The surface our binder covers has two characters. One side is greasy and aromatic, built largely from an edge strand near the start of the target's chain. The other is more polar, with a histidine, several acidic side chains and one useful lysine. The target is a DUF2442 domain-containing protein from the Terrabacteria group, and the binder is a minibinder of 84 residues. Everything I show is computed: complexes are modelled, and binding is judged from those models, never measured at the bench.

Here is the target chain: MFEFNGIVYADTPEELLKITEAKVTGRKMMLLTFSSGEQRVFDAEILKGEVFEPLEDDTIFENFTIVHGVITWMNEEIDCAPEYMYDHSYPYSYEELA

And here is the binder we begin with: SLARLRELRELARAAARRMFRDADELRARGVDVSSMSAVLRITAPDGRVVAEIVIIPDPDSPGYARVRLRLDDGIVMSRWLRLQ

Computed backbone of the complex, before any changes:
């Protein structure tokens, strides 16, 4: 680990949280599978601001792409951090089905 | 707000470009940072660190890096950047 011109470099990269699969399960609702194998339900109504307003159109919301582990919309004009989606999602409680 | 989100995204892009330029200089000095994570702190005018930009090479996507903006309560931006 060292610093050069105000930037700190480290040999131990942080773990990258990635989305490996996603499914729209309702209006602005997604079931996300993360690189750990964990599944979570994300309610996209939490995404506020002008940049996310196009997602009010169900056709746009449903036409997502996963690019380098990140959910994107509108030809990569809109994206959302996987870490943010994880931290603001609900556990998918399939254990209760057993 | 939207204006703050756009500002933070531009700061992240500027930080990545700065790291990219410094990587060339470091390589000329015999230091290879191409597989390293890089952190740049964003400070308020009073000197308080208010955010960190973290740039992480993605081993599964050669030529790309993840750019994260970290705040006190977690990561608020995480997207890829082509390293060129």
């Amino acid at each position: 680990m060292f610093e050069f011109n105000g930037i700190v470099y480290a040999d131990t990269p942080e773990e990258l949280l990635k989305i490996t699969e996603a499914k729209v399960t309702g209006r602005k609702m997604m079931l996300l599978t993360f690189s750990s194998g964990e599944q979570r339900v994300f309610d996209a109504e939490i995404l506020k601001g002008e940049v996310f307003e196009p997602l009010e159109d169900d056709t746009i919301f449903e036409n997502f792409t996963i690019v380098h582990g990140v959910i994107t919309w509108m030809n990569e004009e809109i994206d959302c951090a996987p870490e943010y989606m994880y931290d603001h999602s609900y556990p998918y409680s399939y254990e209760e089905l057993a | 707000s939207l204006a703050r989100l756009r500002e933070l995204r531009e700061l992240a892009r500027a930080a990545a470009r700065r790291m990219f330029r410094d990587a060339d200089e470091l390589r000329a000095r015999g230091v290879d940072v191409s597989s390293m994570s890089a952190v740049l702190r964003i400070t308020a005018p009073d000197g308080r660190v208010v955010a960190e930009i973290v740039i992480i090479p993605d081993p599964d996507s050669p030529g790309y890096a993840r750019v994260r903006l970290r705040l006190d309560d977690g990561i608020v931006m995480s997207r890829w950047l082509r390293l060129q």

In this first model, the binder's helix 1 and the loop after it lie over the target's F2, F4 and Y9. Strand 1 pairs, backbone to backbone, with the target's V8 and A10. Strands 3 and 4 face the polar side, where arginines meet the target's E14, D79 and E83, and W80 covers V67, H68, V70 and E76. We change one residue at a time, always starting from the best sequence so far, which I call the parent sequence.

The first mutant is R79A, in strand 4. The R79A variant is the one assessed here, and its predicted binding to the target is on par with that of the parent sequence. R79 forms a salt bridge with the target's D79, and the alanine is left with only a faint touch there. Nearby, the binder's R66 picks up contact with V70, while S61 and S78 lose contacts with H68 and E83. Perhaps that salt bridge, exposed to water, is worth little in this setting. The parent sequence stays.

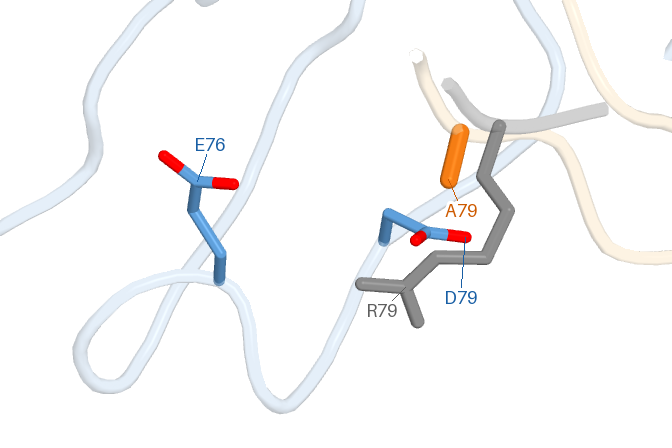
The R79A swap, with the old side chain in gray, the new one in orange, and the target's E76 and D79 in blue. The close-ups each come from a single predicted structure, whose polar contacts are dashed; the text follows the consensus of the predictions, so the two can differ.

Next door in strand 4 is S78W. With this swap introduced, the computed affinity of the binder for the target holds steady. S78 is small, touching the target's A81 and hydrogen bonding to E83. The tryptophan keeps both and adds contact with P82 and E83. Elsewhere, though, L26 loses F2, and R66 loses its salt bridge with E83. My inference is that the added aromatic surface is offset by those losses. The parent sequence is unchanged.

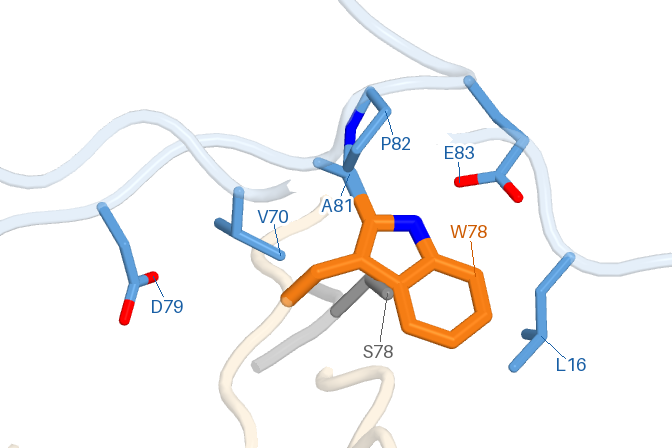
The S78W swap, shown with the target's L16, V70, D79, A81, P82 and E83.

Now consider R70K, in strand 3, which is predicted to leave binding alone. R70 makes a salt bridge with the target's E14; the lysine carries the same positive charge but holds no lasting contact in the model. R79 gains a hydrogen bond to the backbone of E76. The likeliest reading is that R70 contributes little to begin with, since its contact can go without visible cost. We keep the parent sequence.

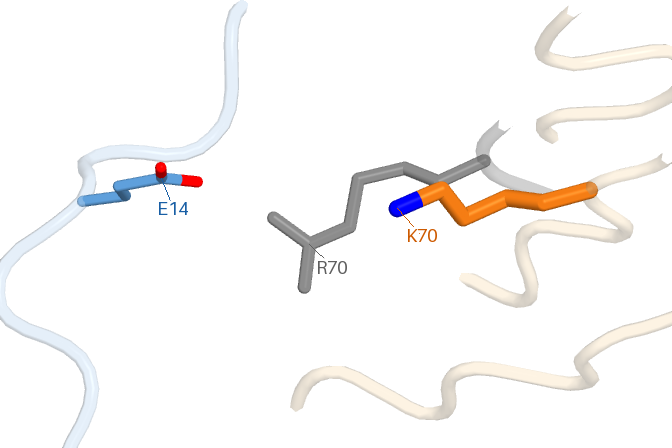
The R70K swap, shown with the target's E14.

Staying in strand 3, we make the same kind of exchange at R66K. The way I see it, this one is a predicted loss for binding. R66 does three jobs: it lies against the target's L16, hydrogen bonds to the backbone of L17, and forms a salt bridge with E83. With lysine, the model no longer settles on a trustworthy placement, so I can't read its new contacts. Lysine keeps the charge but has fewer hydrogen-bonding groups than arginine, which may be why it can't cover all three jobs. The swap is dropped.

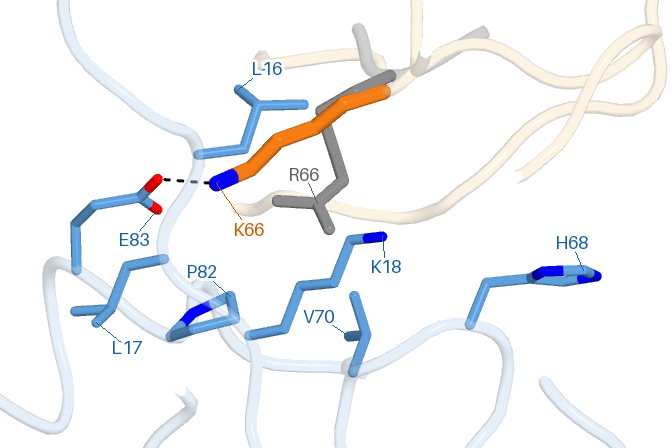
The R66K swap, shown with the target's L16, L17, K18, H68, V70, P82 and E83.

Over on the greasy side, in the loop after helix 1, we try V33I. It is the V33I variant whose binding we assess, and it is predicted to be level with that of the parent sequence. V33 touches the target's F2 and Y9; the isoleucine stays on Y9 but loses F2. Both side chains are nonpolar and close in size, so a small effect is no surprise. The parent sequence carries on.

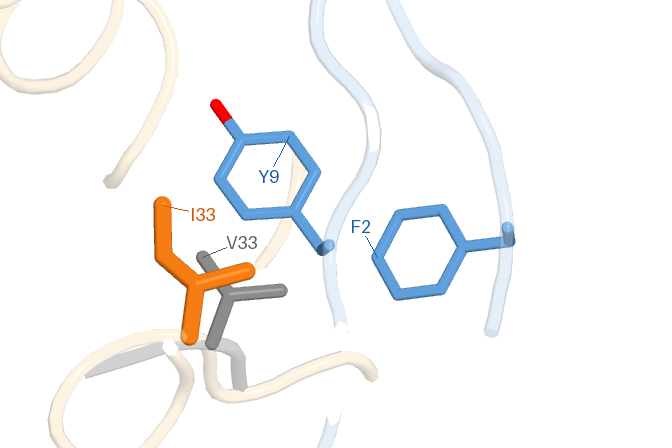
The V33I swap, shown with the target's F2 and Y9.

Back in strand 4, the next mutant is V76K. With lysine introduced, the modelled affinity for the target holds steady. V76 only grazes the target's A81, and K76 does little more, grazing A81 and Y84. Around it, R66 gains V70 and R79 gains a hydrogen bond to the backbone of E76, while S78 loses its hydrogen bond to E83. A side chain at the rim, mostly in water, can probably be greasy or positive without much consequence. No change to the parent sequence.

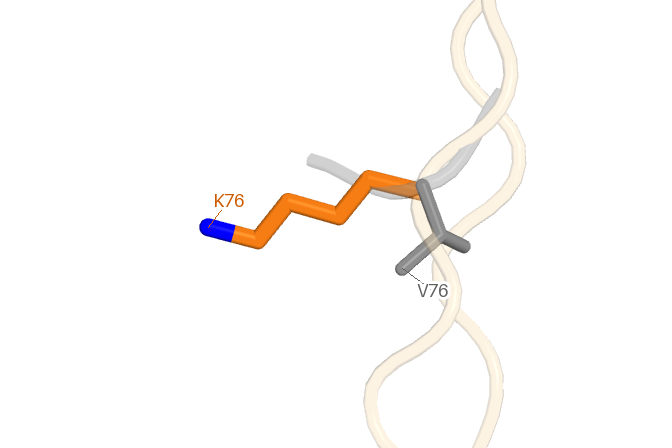
The V76K swap; no target residue lies close enough to be drawn.

Consider L2R, in the loop at the very start of the binder. This swap is also predicted to leave binding about where it was. L2 rests against the target's E50 and V51. R2 trades that for a salt bridge with E50, and the backbone of S37 gains a hydrogen bond to T12. The site offers both a greasy neighbour and an acidic one, so either kind of side chain plausibly finds a partner. The parent sequence remains.

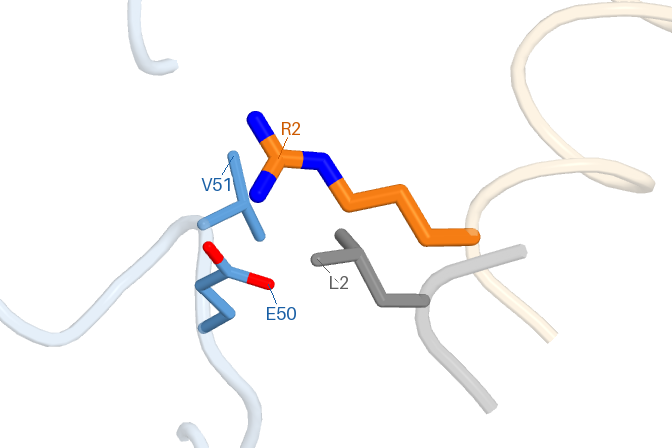
The L2R swap, shown with the target's E50 and V51.

In strand 3 we come to Y64Q. To my eye it's a non-event for predicted binding. Y64 lies against the target's H68, and Q64 hydrogen bonds to H68 instead. There is some reshuffling: S37, V76 and M77 gain contacts with T12, A81 and D79, while S61 loses its hold on H68 and S78 its hydrogen bond to E83. Histidine can serve as an aromatic surface or as a polar partner, which may be why the exchange comes out even. The parent sequence stands.

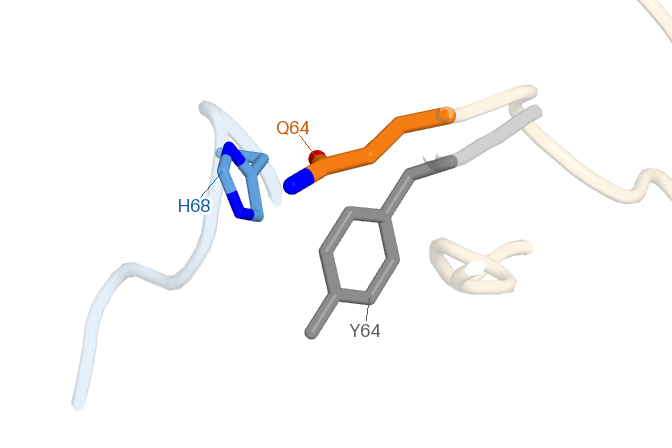
The Y64Q swap, shown with the target's H68.

We move to helix 1, facing the aromatic patch, with E25A. This is the variant under assessment, and its predicted binding is stronger than that of the parent sequence. Oddly, it gets there with fewer contacts. E25 lies against the target's F4, A25 doesn't hold that contact, and R29 lets go of F4 too. I suspect a negative charge beside a phenylalanine costs more than its contact returns. E25A is carried forward and becomes part of the parent sequence.

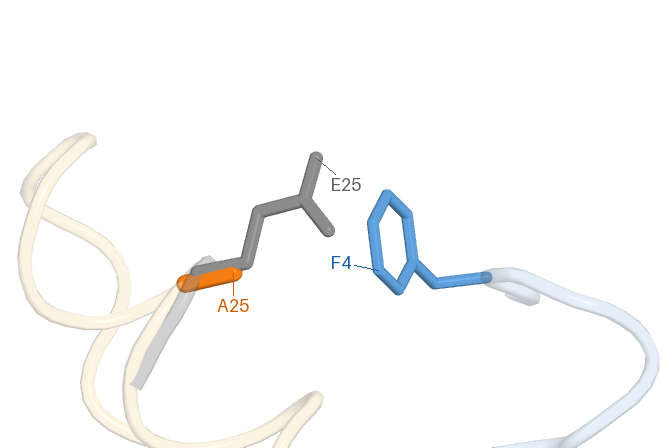
The E25A swap, shown with the target's F4.

One turn earlier in helix 1, still with A25 in place, comes D22S. With it, the predicted affinity of the binder for the target rises again. D22 touches F4 and hydrogen bonds to N5; S22 gives up both and hydrogen bonds to Y9. Meanwhile A25 and R29 now touch F4, R9 forms a salt bridge with D79, and V31 loses F2. As with E25, taking a negative charge away from this aromatic patch may be what helps. D22S joins the parent sequence.

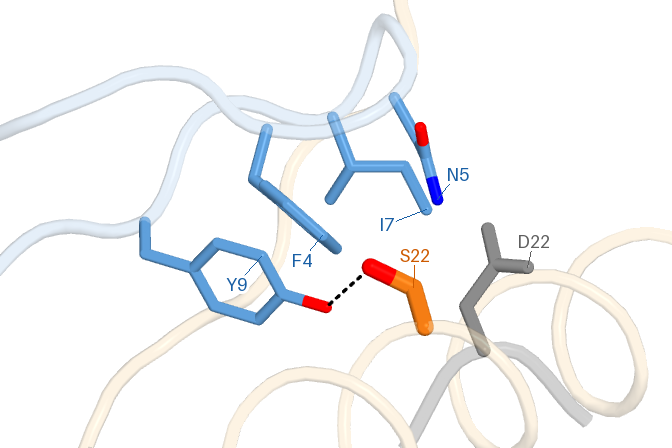
The D22S swap, shown with the target's F4, N5, I7 and Y9.

We return to strand 4 with a different swap at a familiar position. Consider R79H, which is predicted to worsen binding. The arginine's salt bridge with the target's D79 is gone, and the histidine merely lies against that residue. It's tempting to blame the lost charge, but R79A also loses the salt bridge and came out level, in an earlier parent sequence. So these contacts don't fully explain the result. R79 stays.

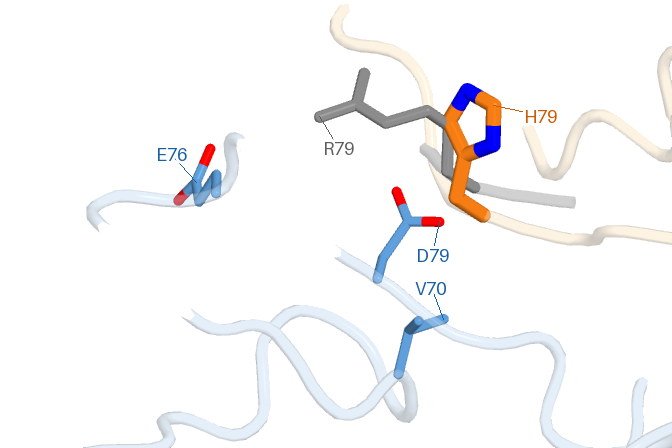
The R79H swap, shown with the target's V70, E76 and D79.

Now helix 1 again, nearer its start, with R9K. I'd call this a gain for binding, as predicted. Yet R9 has a salt bridge with the target's D79, and K9 shows no lasting contact in this model. What appears instead is L5 against V51 and L40 against I7. The positive charge is kept, but the contacts at position 9 itself don't account for the improvement. R9K goes into the parent sequence.

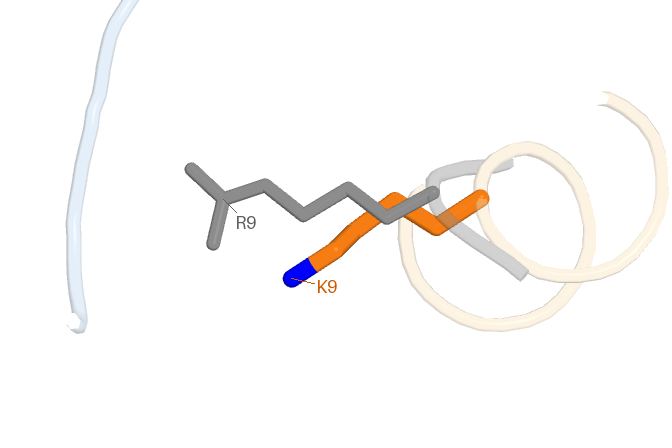
The R9K swap, with the old binder laid onto the new pose; no target residue lies close enough to be drawn.

In strand 1, where binder and target pair edge to edge, we try V39Y. It is this variant's binding that we assess, and it is predicted to be stronger than that of the parent sequence. V39 pairs with V8 through its backbone, and Y39 keeps that pairing. The tyrosine also lies against V8 and E14 and hydrogen bonds to E14. A side chain both aromatic and polar seems well matched to a greasy residue beside an acidic one. V39Y is carried forward. In this new parent sequence, K9 does form a salt bridge with D79.

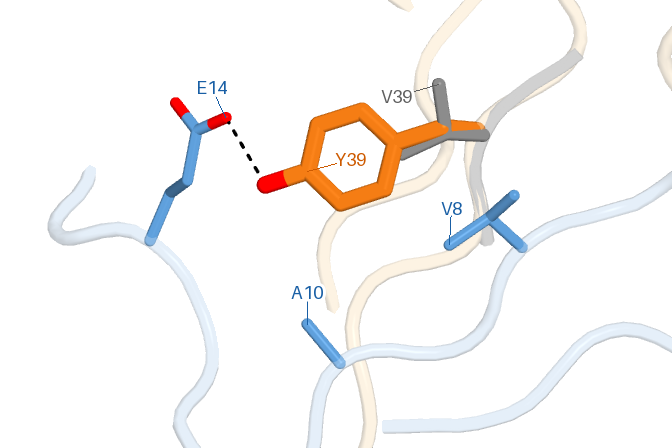
The V39Y swap, shown with the target's V8, A10 and E14.

The next mutant is W80Y, in strand 4. With tyrosine introduced, the predicted affinity for the target falls by a large margin. W80 covers V67, H68, V70, T72 and E76, while Y80 reaches only H68 and V70. Other contacts move as well: K9 trades D79 for E77, and S37 loses its hydrogen bond to the backbone of E14. Tyrosine is aromatic but smaller, and probably leaves part of this surface uncovered. W80 stays.

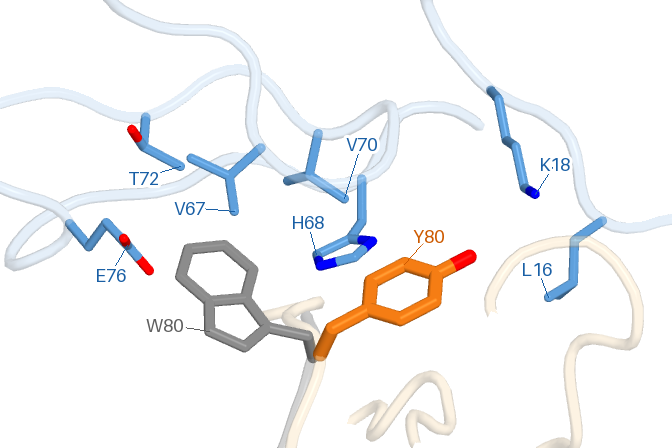
The W80Y swap, shown with the target's L16, K18, V67, H68, V70, T72 and E76.

Consider V76E, at the rim position where we earlier placed a lysine. This time the swap is predicted to worsen binding severely. V76 has no lasting contact, and the binder's new glutamate gains a backbone pairing with the target's A81. But K9 again leaves D79 for E77, and S37 again loses E14. The target is rich in acid here, with E76, E77, D79 and E83, so another negative charge is probably repelled. That also fits the lysine, which did no harm. The parent sequence is kept.

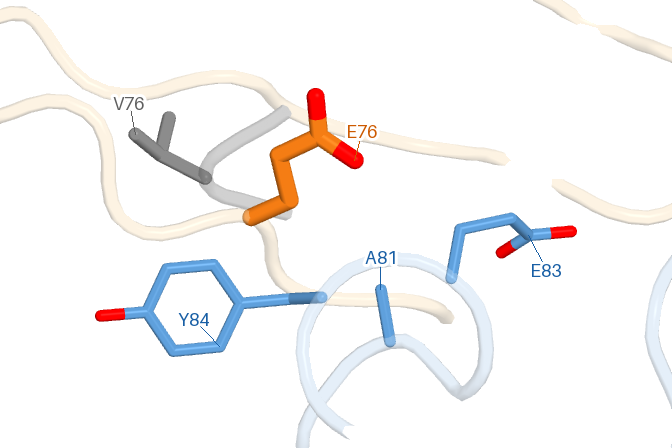
The V76E swap, shown with the target's A81, E83 and Y84.

Back at position 9 we try K9S. As I see it, this is a heavy predicted loss for binding. K9 holds its salt bridge with the target's D79, and S9 holds nothing lasting. S61 also loses H68, and W80 loses T72. Serine is short and uncharged, so it can't answer the acid, which likely explains at least part of the drop. K9 stays.

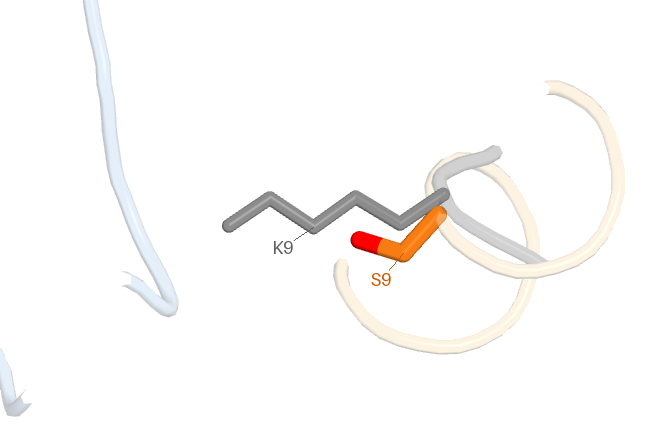
The K9S swap, with the old binder laid onto the new pose; no target residue lies close enough to be drawn.

Then I75M, in the loop just before strand 4. We assess this variant's binding, and it is predicted to be far weaker than that of the parent sequence. I75 rests against the target's E83, whereas M75 lies against V51. The binder's first residues find new partners in E50, M74 and E77, but K9 loses D79, M36 loses D11 and S37 loses E14. Both side chains are nonpolar, so polarity isn't the issue; the difference in shape may be, though the contacts can't prove it. I75 remains.

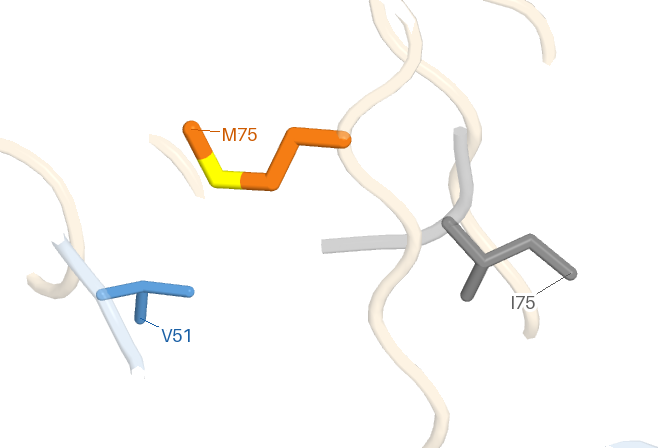
The I75M swap, with the old binder laid onto the new pose and the target's V51 drawn.

That leaves the parent sequence carrying R9K/D22S/E25A/V39Y as the overall best, predicted to bind far better than the sequence we began with: SLARLRELKELARAAARRMFRSADALRARGVDVSSMSAYLRITAPDGRVVAEIVIIPDPDSPGYARVRLRLDDGIVMSRWLRLQ

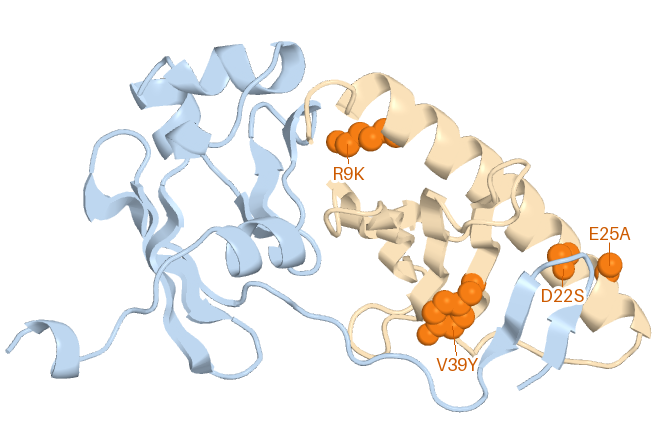
The whole complex, with the target in pale blue, the binder in pale orange, and the side chains that differ from the starting sequence as orange spheres.

So what does this target want from a binder? Toward F2, F4 and Y9, the predictions favor a helix face without acids: small, neutral residues at positions 22 and 25, with L26 alongside. In strand 1, they favor a tyrosine at 39, which reaches V8 and E14 while the backbone keeps its pairing.

On the polar side, they favor a full tryptophan at 80, since even tyrosine costs a great deal, and an arginine at 66, where lysine falls short. At 9 they favor a positive charge, with lysine ahead of arginine and serine far behind. At 75, isoleucine is much preferred to methionine, for reasons the contacts only hint at.

Position 79 is less clear. Alanine is level in one parent sequence and histidine worse in another, so arginine is the cautious choice. Positions 2, 33, 64, 70 and 78 tolerate the swaps tried, at least in the starting sequence. Position 76 accepts lysine there but not glutamate later on. The thing to avoid, then, is negative charge, both against the aromatic patch and beside the target's own acids. Whether any of this holds in a tube is still an open question.